# Side-chain swaps in a minibinder against a DUF4174 protein

The surface covered by this binder is largely nonpolar. On the target, a DUF4174 domain-containing protein from Burkholderiaceae, it takes in a loop tryptophan, a valine beside a strand lysine, and two methionines flanking a proline where a helix begins.

Target sequence: MKLSLLVPVLATAFASHFAFAATSVSIDQHTWHDRLLVIFAADSQSADLAAQRAAVAETGPGFKERDLALVEVIGDTVKGASENASALRQRFGVGQHGFRALLVGKDGGVKIDSPRPISARELISTIDAMPMRRQEAGSKLP

Starting binder, 64 residues: QQNQNQPVSEAEMRRKIALARKTGDIKDMQEGHETVERYLKQNPKTLSSKQFKETEQEKKEVFA

Computed backbone of the complex, before any changes:
Amino acid sequence: MKLSLLVPVLATAFASHFAFAATSVSIDQHTWHDRLLVIFAADSQSADLAAQRAAVAETGPGFKERDLALVEVIGDTVKGASENASALRQRFGVGQHGFRALLVGKDGGVKIDSPRPISARELISTIDAMPMRRQEAGSKLP
Amino acid sequence: QQNQNQPVSEAEMRRKIALARKTGDIKDMQEGHETVERYLKQNPKTLSSKQFKETEQEKKEVFA
């Protein structure tokens, strides 16, 4: 009897990477449904990019609980959106160099536009002050 | 499909803001926001600067 069933076990790791690759819609489809954190970095070695990713991790479940979606524009590479890097840079008025982090509300308005990483505390406190967030939190009270 | 150039009265705009404040539902928030934006766009010269600014401020306070 051949042990060819052992080969399908390795596909589990492949499925993880595939799910990671199949995620992007236009940022316009988030309007009125999600908030966005849009990160611009010149390259993947940016210390500010690393700090911003750490701040996102520090929010824990608070990120998704507030309907926040992540979009990263790193040089010419885009993660989390279907638009290309130049289209996103033009749309948000962000040049090719340096770091920018933008918090975009459900109304599509830019609420924070920062040349430095936005801390987990500032992300959460800014969102929690939003009128739409206060209504979401109030309607979820038991 | 709704015609986005339909006239919007101040009374209708106020009713949509009040509904959005009361319910907080995404549909009411979106409709209220769009109604206020149409109202401001239709009346850029007929509103006083104070009325225009107060209406824009209320839009931010309700829909941000």
């Amino acid at each position: 009897m051949k042990l060819s069933l052992l080969v399908p076990v390795l596909a589990t790791a492949f499925a993880s990477h595939f799910a990671f690759a199949a995620t992007s819609v236009s940022i316009d489809q988030h309007t009125w449904h999600d908030r966005l954190l849009v990160i611009f970095a010149a390259d993947s070695q940016s210390a500010d990019l690393a700090a911003q990713r750490a701040a996102v991790a520090e929010t824990g479940p608070g990120f998704k609980e507030r309907d926040l979606a992540l979009v990263e524009v790193i040089g010419d590479t885009v993660k989390g959106a279907s638009e290309n890097a130049s289209a996103l840079r033009q749309r948000f008025g962000v040049g090719q160099h340096g770091f920018r982090a933008l918090l975009v509300g459900k109304d599509g308005g830019v609420k924070i536009d920062s040349p430095r990483p936005i801390s987990a505390r500032e992300l959460i406190s800014t969102i929690d002050a939003m009128p739409m967030r206060r209504q979401e939190a109030g309607s979820k009270l038991p | 499909q709704q015609n986005q150039n339909q006239p919007v009265s101040e009374a209708e705009m106020r009713r949509k803001i009040a509904l959005a404040r009361k319910t907080g539902d995404i549909k009411d928030m979106q409709e209220g926001h769009e109604t206020v934006e149409r109202y401001l766009k239709q009346n850029p010269k007929t509103l006083s600067s104070k009325q225009f600014k107060e209406t824009e401020q209320e839009k931010k306070e309700v829909f941000a």

The target residues in question are Trp32, Val110, Lys111, Met130, Pro131 and Met132, with Asp107 and Gln135 completing the site. All structures and outcomes here come from computation, not from experiment. Each mutant is built on the current lead and compared with it. The first lead is the three-helix starting binder, which cannot be placed reliably on the target.

## K60F

Replacing Lys60 in the binder's third helix with phenylalanine is expected to enhance affinity greatly. The binder now has a defined position, with Phe60 lying against the target's Val110 and Lys111 and making a backbone hydrogen bond to the latter. An aromatic ring probably suits the valine and the hydrocarbon stem of the lysine, whose charge could repel another lysine. This mutant becomes the current lead.

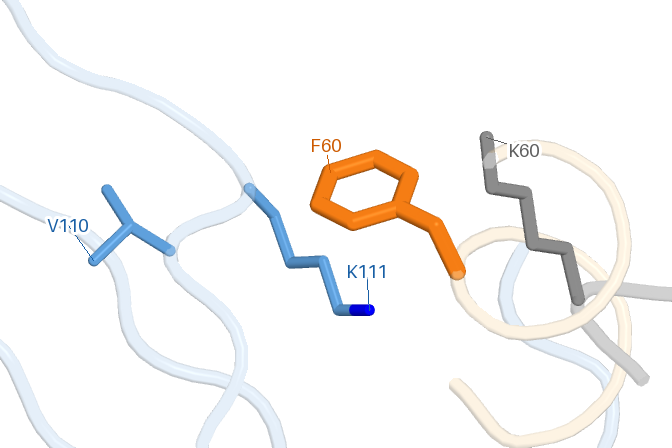
K60F beside target Val110 and Lys111, with the old side chain in gray, the new one in orange and target residues in blue. Throughout, dashed lines are the polar contacts of just the one model drawn; the discussion ignores those that don't recur across predictions.

## K22T + H33E + F63N

This mutant comes out far behind in the prediction and has no reliable placement. In the lead, His33 of helix 2 rests on target Trp32, Phe63 of helix 3 grazes target Trp32, Asp107 and Met132, and Lys22 of helix 1 makes no lasting contact. Trading two rings for polar groups may remove useful packing, although no single swap can be blamed.

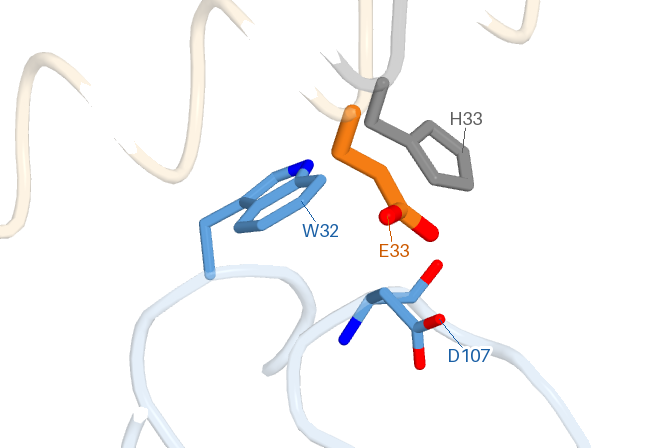
H33E overlaid on the earlier design's pose, near target Trp32 and Asp107.

## H33I + E61I

Two isoleucines bring a large predicted loss. They replace the binder's His33, which meets target Trp32, and Glu61, which brushes target Pro131, and the binding mode becomes uncertain. Both replacements of His33 accompany losses, suggesting that its ring matters, but neither is tested alone.

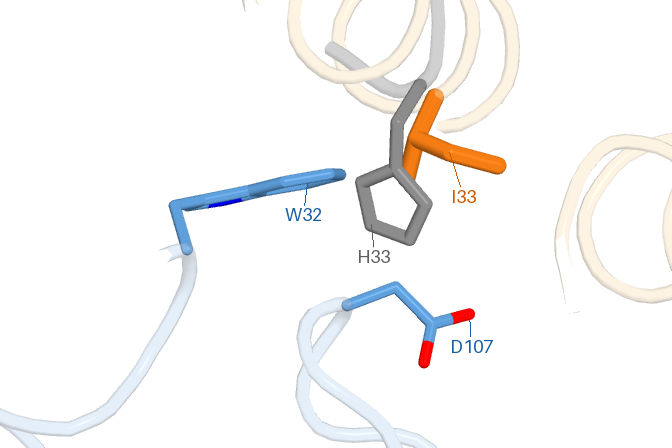
H33I superimposed on the earlier design's pose, with target Trp32 and Asp107.

## Q30V

Valine at binder position 30 is expected to reduce affinity sharply. Gln30 in helix 2 lies against target Trp32, whereas the mutant finds no convincing fit. A short, β-branched side chain may fail to reach across the indole ring, and it is also less favorable in a helix.

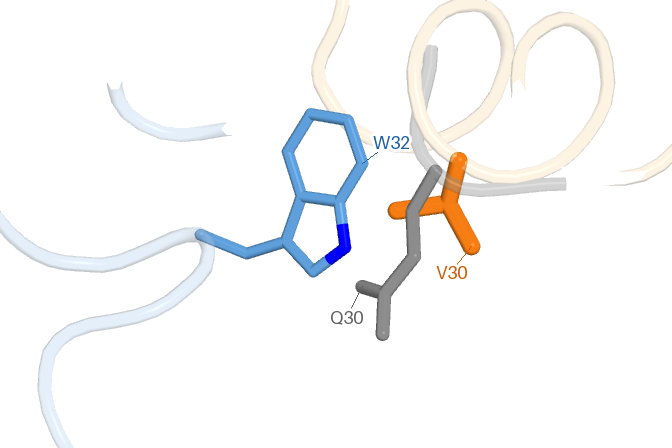
Q30V next to target Trp32.

## R21M

A large predicted loss follows this swap in helix 1. The binder's Arg21 has no persistent contact with the target, yet with methionine the complex is no longer well defined. The contacts do not explain the result.

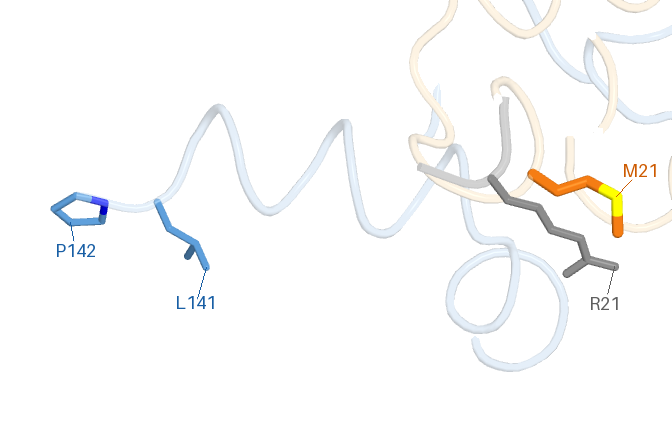
R21M shown with target Leu141 and Pro142.

## K22F + Q30Y + A64N

Together these swaps fall far behind in the prediction, leaving no dependable pose. Besides the noncontacting Lys22, they alter Gln30, a partner of target Trp32, and the binder's terminal Ala64. That alanine nestles against target Lys111 and Met130 and shares a main-chain hydrogen bond with target Met132. Extra bulk at either contact could disturb the fit.

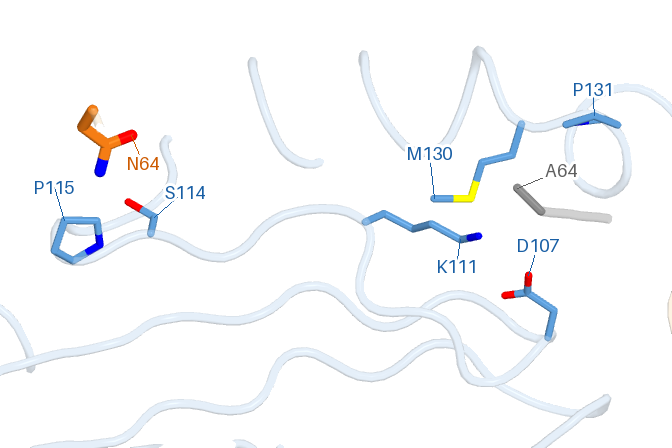
A64N laid onto the earlier design's pose, among target residues including Lys111, Met130 and Pro131.

## I26V + P44A

This pair of swaps in helix 2 gives a predicted gain. Ile26 touches target Trp32, while the smaller Val26 meets both Trp32 and Met132. Binder position 44 has no steady contact before or after, though alanine generally suits a helix better than proline. Either closer seating or a steadier helix could contribute, and both swaps pass into the current lead.

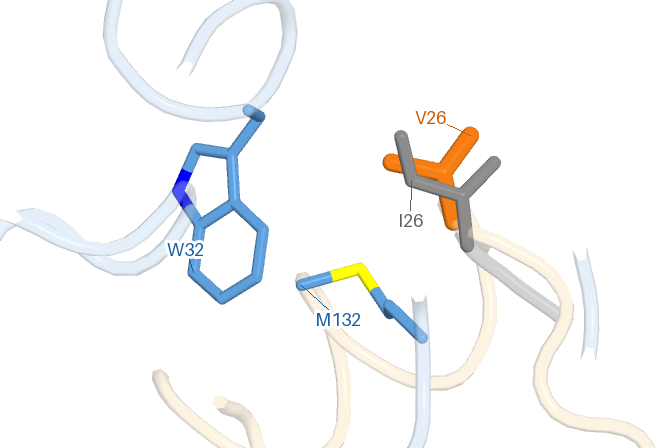
I26V with target Trp32 and Met132.

## T23K + V26G

Predicted affinity drops steeply with these swaps, and the binder's position becomes unclear. Thr23 in helix 1 only skims target Gln135, but Val26 supplies nonpolar surface to target Trp32 and Met132. Glycine removes that surface and tends to loosen helices, making it the likelier, though unproven, cause.

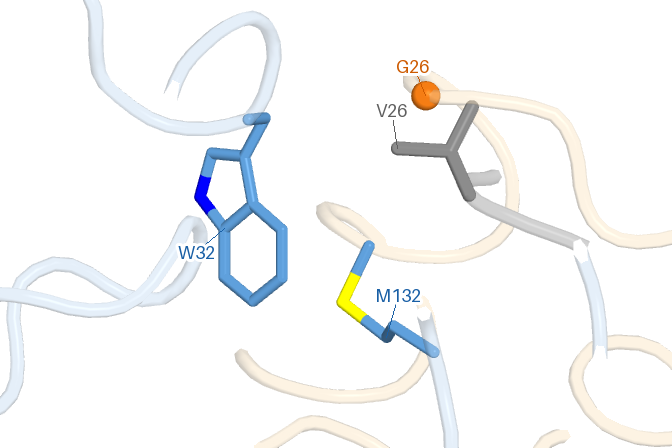
V26G beside target Trp32 and Met132.

## M29E + Q30M + E61L

The prediction puts this mutant far behind. In helix 2, Met29 covers target Pro131 and Met132, whereas Glu29 meets Trp32 and Met132. Met30 keeps the contact with target Trp32, and the light touch of binder position 61 moves from target Pro131 to Lys111.

Elsewhere, Phe60 leaves target Val110 and Ala64 loses its hydrogen bond to target Met132. A carboxylate on this nonpolar patch may shift the whole binder. Whichever swap is responsible, its effects extend to residues that are themselves unchanged.

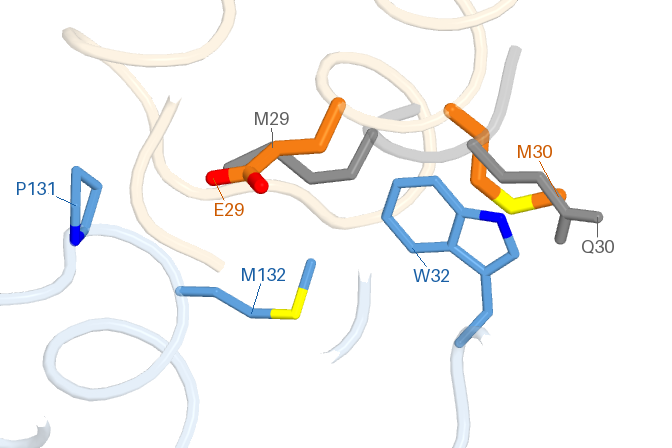
M29E + Q30M with target Trp32, Pro131 and Met132.

## M29W + F60K + E61I

This combination is expected to reduce affinity. Trp29 contacts target Trp32 and Met132 but gives up Pro131, which Ile61 grazes just as Glu61 does. Lys60 retains the backbone hydrogen bond to target Lys111 without the phenylalanine's packing. The binder also gains a backbone hydrogen bond from Arg21 to target Gln135 and contact between Ala64 and target Lys111, but these apparently do not compensate.

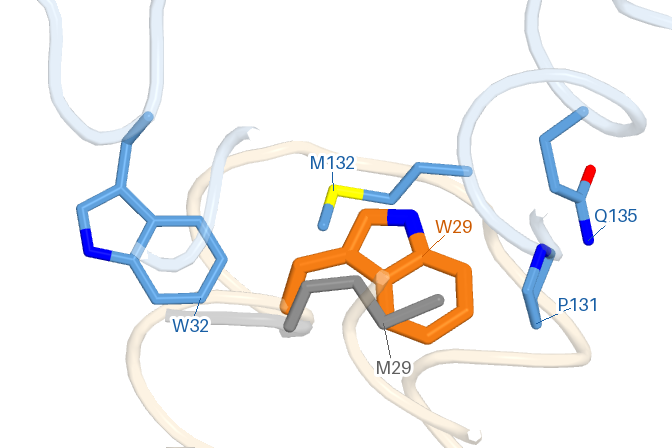
M29W among target Trp32, Pro131, Met132 and Gln135.

## Q30I + A64E

The result is a large predicted loss, with no trustworthy pose. Isoleucine puts a β-branched residue where Gln30 meets target Trp32, recalling Q30V. Glutamate adds bulk and charge where Ala64 fits against target Met130 and bonds to the Met132 backbone. Either could be costly.

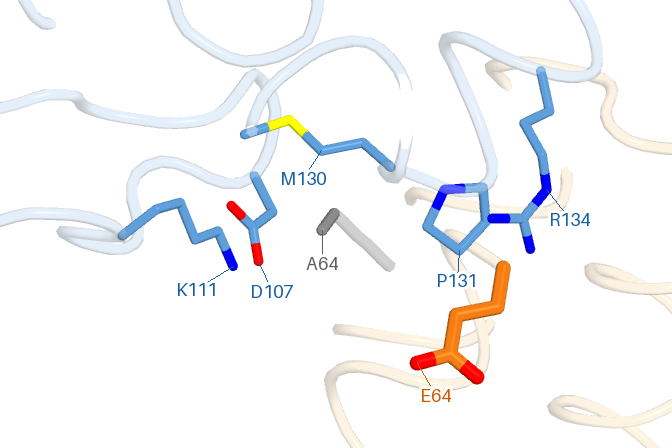
A64E overlaid on the earlier design's pose, near target Asp107, Lys111, Met130, Pro131 and Arg134.

## Q30M + E61Q + V62L

Although chemically modest, these swaps come out far behind in the prediction, and the binder cannot be placed with confidence. In the lead, Gln30 contacts target Trp32, while Glu61 and Val62 in helix 3 only brush target Pro131. Met30 reaches Trp32 in an earlier mutant, so the contacts offer no clear explanation.

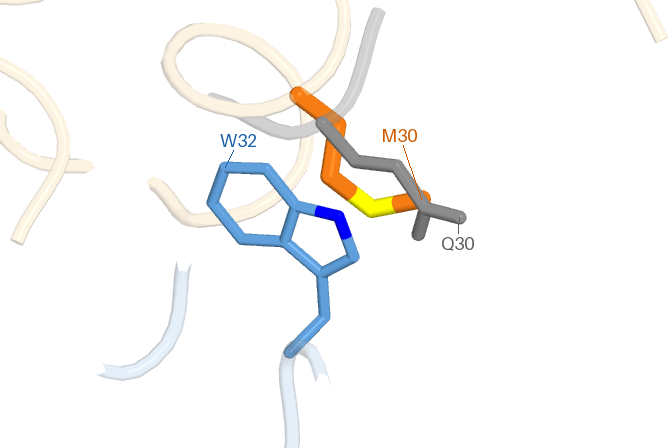
Q30M beside target Trp32.

## M29V + A64M

Affinity is expected to fall greatly here, and no settled binding mode remains. Valine shortens the binder side chain that spans target Pro131 and Met132, while methionine enlarges the one beside target Met130. Both are nonpolar, which suggests that shape matters as well as hydrophobicity.

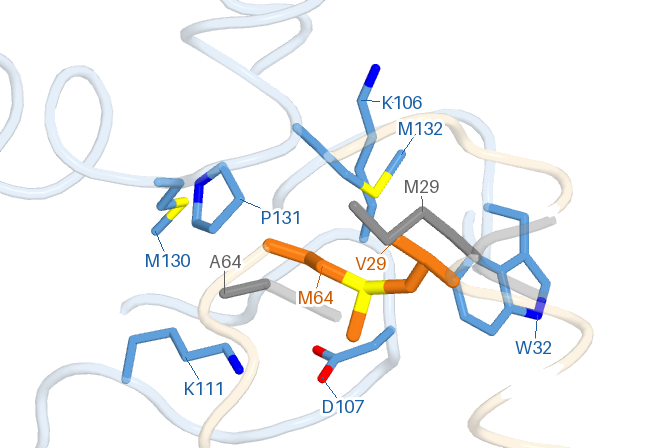
M29V + A64M with target residues including Lys111, Met130, Pro131 and Met132.

## G24H + Q30I

This pair produces a large predicted loss and an uncertain placement. Gly24, in the loop before the binder's second helix, lightly touches target Met132 and Gln135, and histidine may restrict that turn. Ile30 again brings β-branching to the position facing target Trp32, so the loop swap need not be responsible.

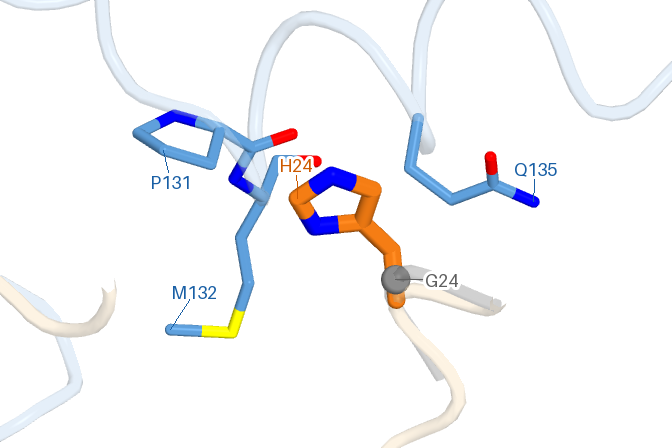
G24H laid onto the earlier design's pose, with target Pro131, Met132 and Gln135.

## Q30K

Lysine leaves predicted affinity essentially unchanged. Like Gln30, the binder's Lys30 lies against target Trp32. Both residues have an unbranched stem and a polar tip, a combination that may cover the ring while keeping the tip in water. The current lead stays as it is.

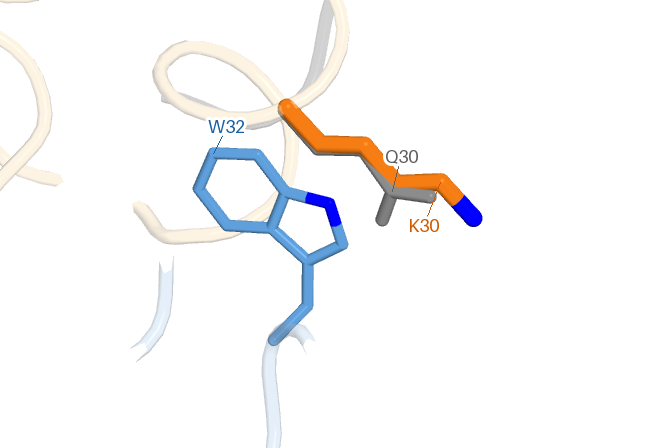
Q30K next to target Trp32.

## D25N + Q30K + T55L

This mutant comes out ahead in the prediction and becomes the current lead, with all three swaps retained. The contacts change little: loop residue Asn25 grazes target Gln135 as Asp25 does, Lys30 stays on target Trp32, and position 55 in the binder's third helix still has no steady contact.

Since Q30K alone is neutral, the gain presumably involves one or both of the other swaps. Removing a charge or introducing helix-favoring leucine might help, but these effects are not separated.

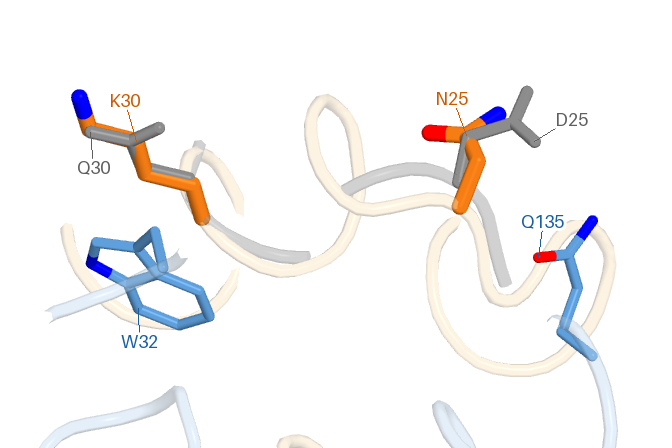
D25N + Q30K with target Trp32 and Gln135.

## K30Y + F60I + V62A

These swaps are expected to reduce affinity severely, and the pose is no longer secure. They alter the binder's contacts with target Trp32 through Lys30, with Val110 and Lys111 through Phe60, and marginally with Pro131 through Val62. Isoleucine may be a poor substitute for a broad, flat ring, though the other swaps could share the cost.

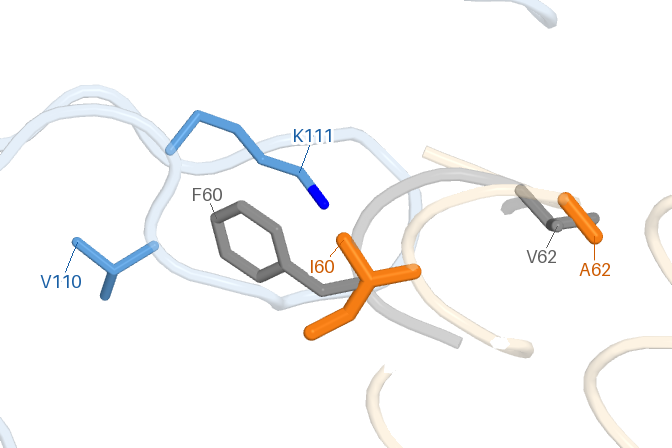
F60I + V62A with target Val110 and Lys111.

## G24H + K30Y + F60Q

The predicted loss from this combination is large. His24 presses against target Pro131 and Gln135, where glycine makes only glancing contacts, and Tyr30 maintains contact with target Trp32. The binder's Met29 moves from target Pro131 to Trp32, and Ala64 picks up target Lys111.

Gln60 keeps the backbone hydrogen bond to target Lys111 and adds another hydrogen bond to it, but the ring's packing on Val110 and Lys111 is gone. As with Lys60, polar bonding seems unable to replace that packing.

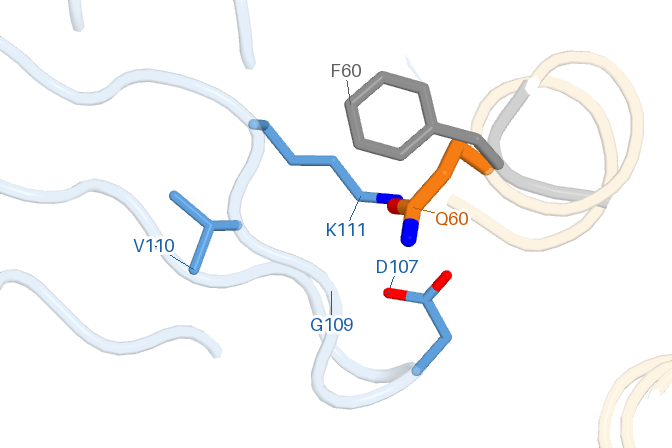
F60Q among target Asp107, Gly109, Val110 and Lys111.

## D25N + I26V + Q30K + P44A + T55L + K60F

The best design overall carries these six swaps. It comes out far ahead of the starting binder in the prediction, and its interface is modelled with confidence.

Final sequence: QQNQNQPVSEAEMRRKIALARKTGNVKDMKEGHETVERYLKQNAKTLSSKQFKELEQEKFEVFA

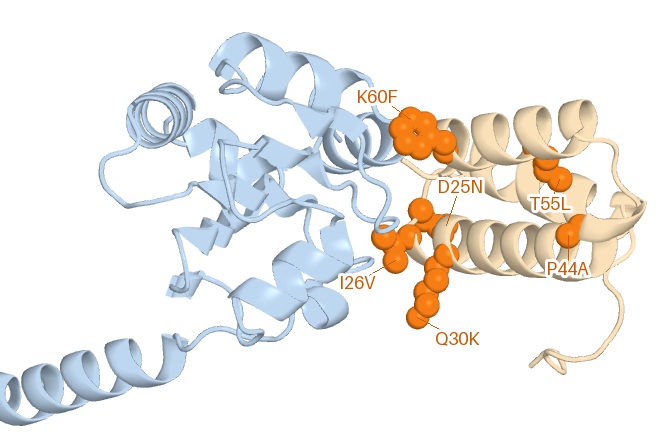
The final complex, with the target in pale blue, the binder in pale orange and the side chains that differ from the start as orange spheres.

## What the target wants from a binder

The predictions favor phenylalanine at binder position 60, against target Val110 and Lys111, the one gain traced to a single swap. Along helix 2 they favor valine at 26 on target Met132, methionine at 29 across Pro131 and Met132, and glutamine or lysine at 30 together with histidine at 33 on Trp32. A small alanine at binder position 64 fits against target Met130 while its backbone bonds to that of Met132. The preferences at 26, 29, 33 and 64 rest on combined swaps and are less certain.

The predictions disfavor valine at binder position 30 and, for reasons the contacts do not reveal, methionine in place of Arg21. More tentatively, they argue against isoleucine, methionine or tyrosine at 30, glycine at 26, a charged, shorter or bulkier residue at 29, a larger one at 64, and removal of the rings at 33 and 60. Overall, they favor side chains shaped to this nonpolar surface over hydrophobicity or hydrogen bonds added without regard to fit.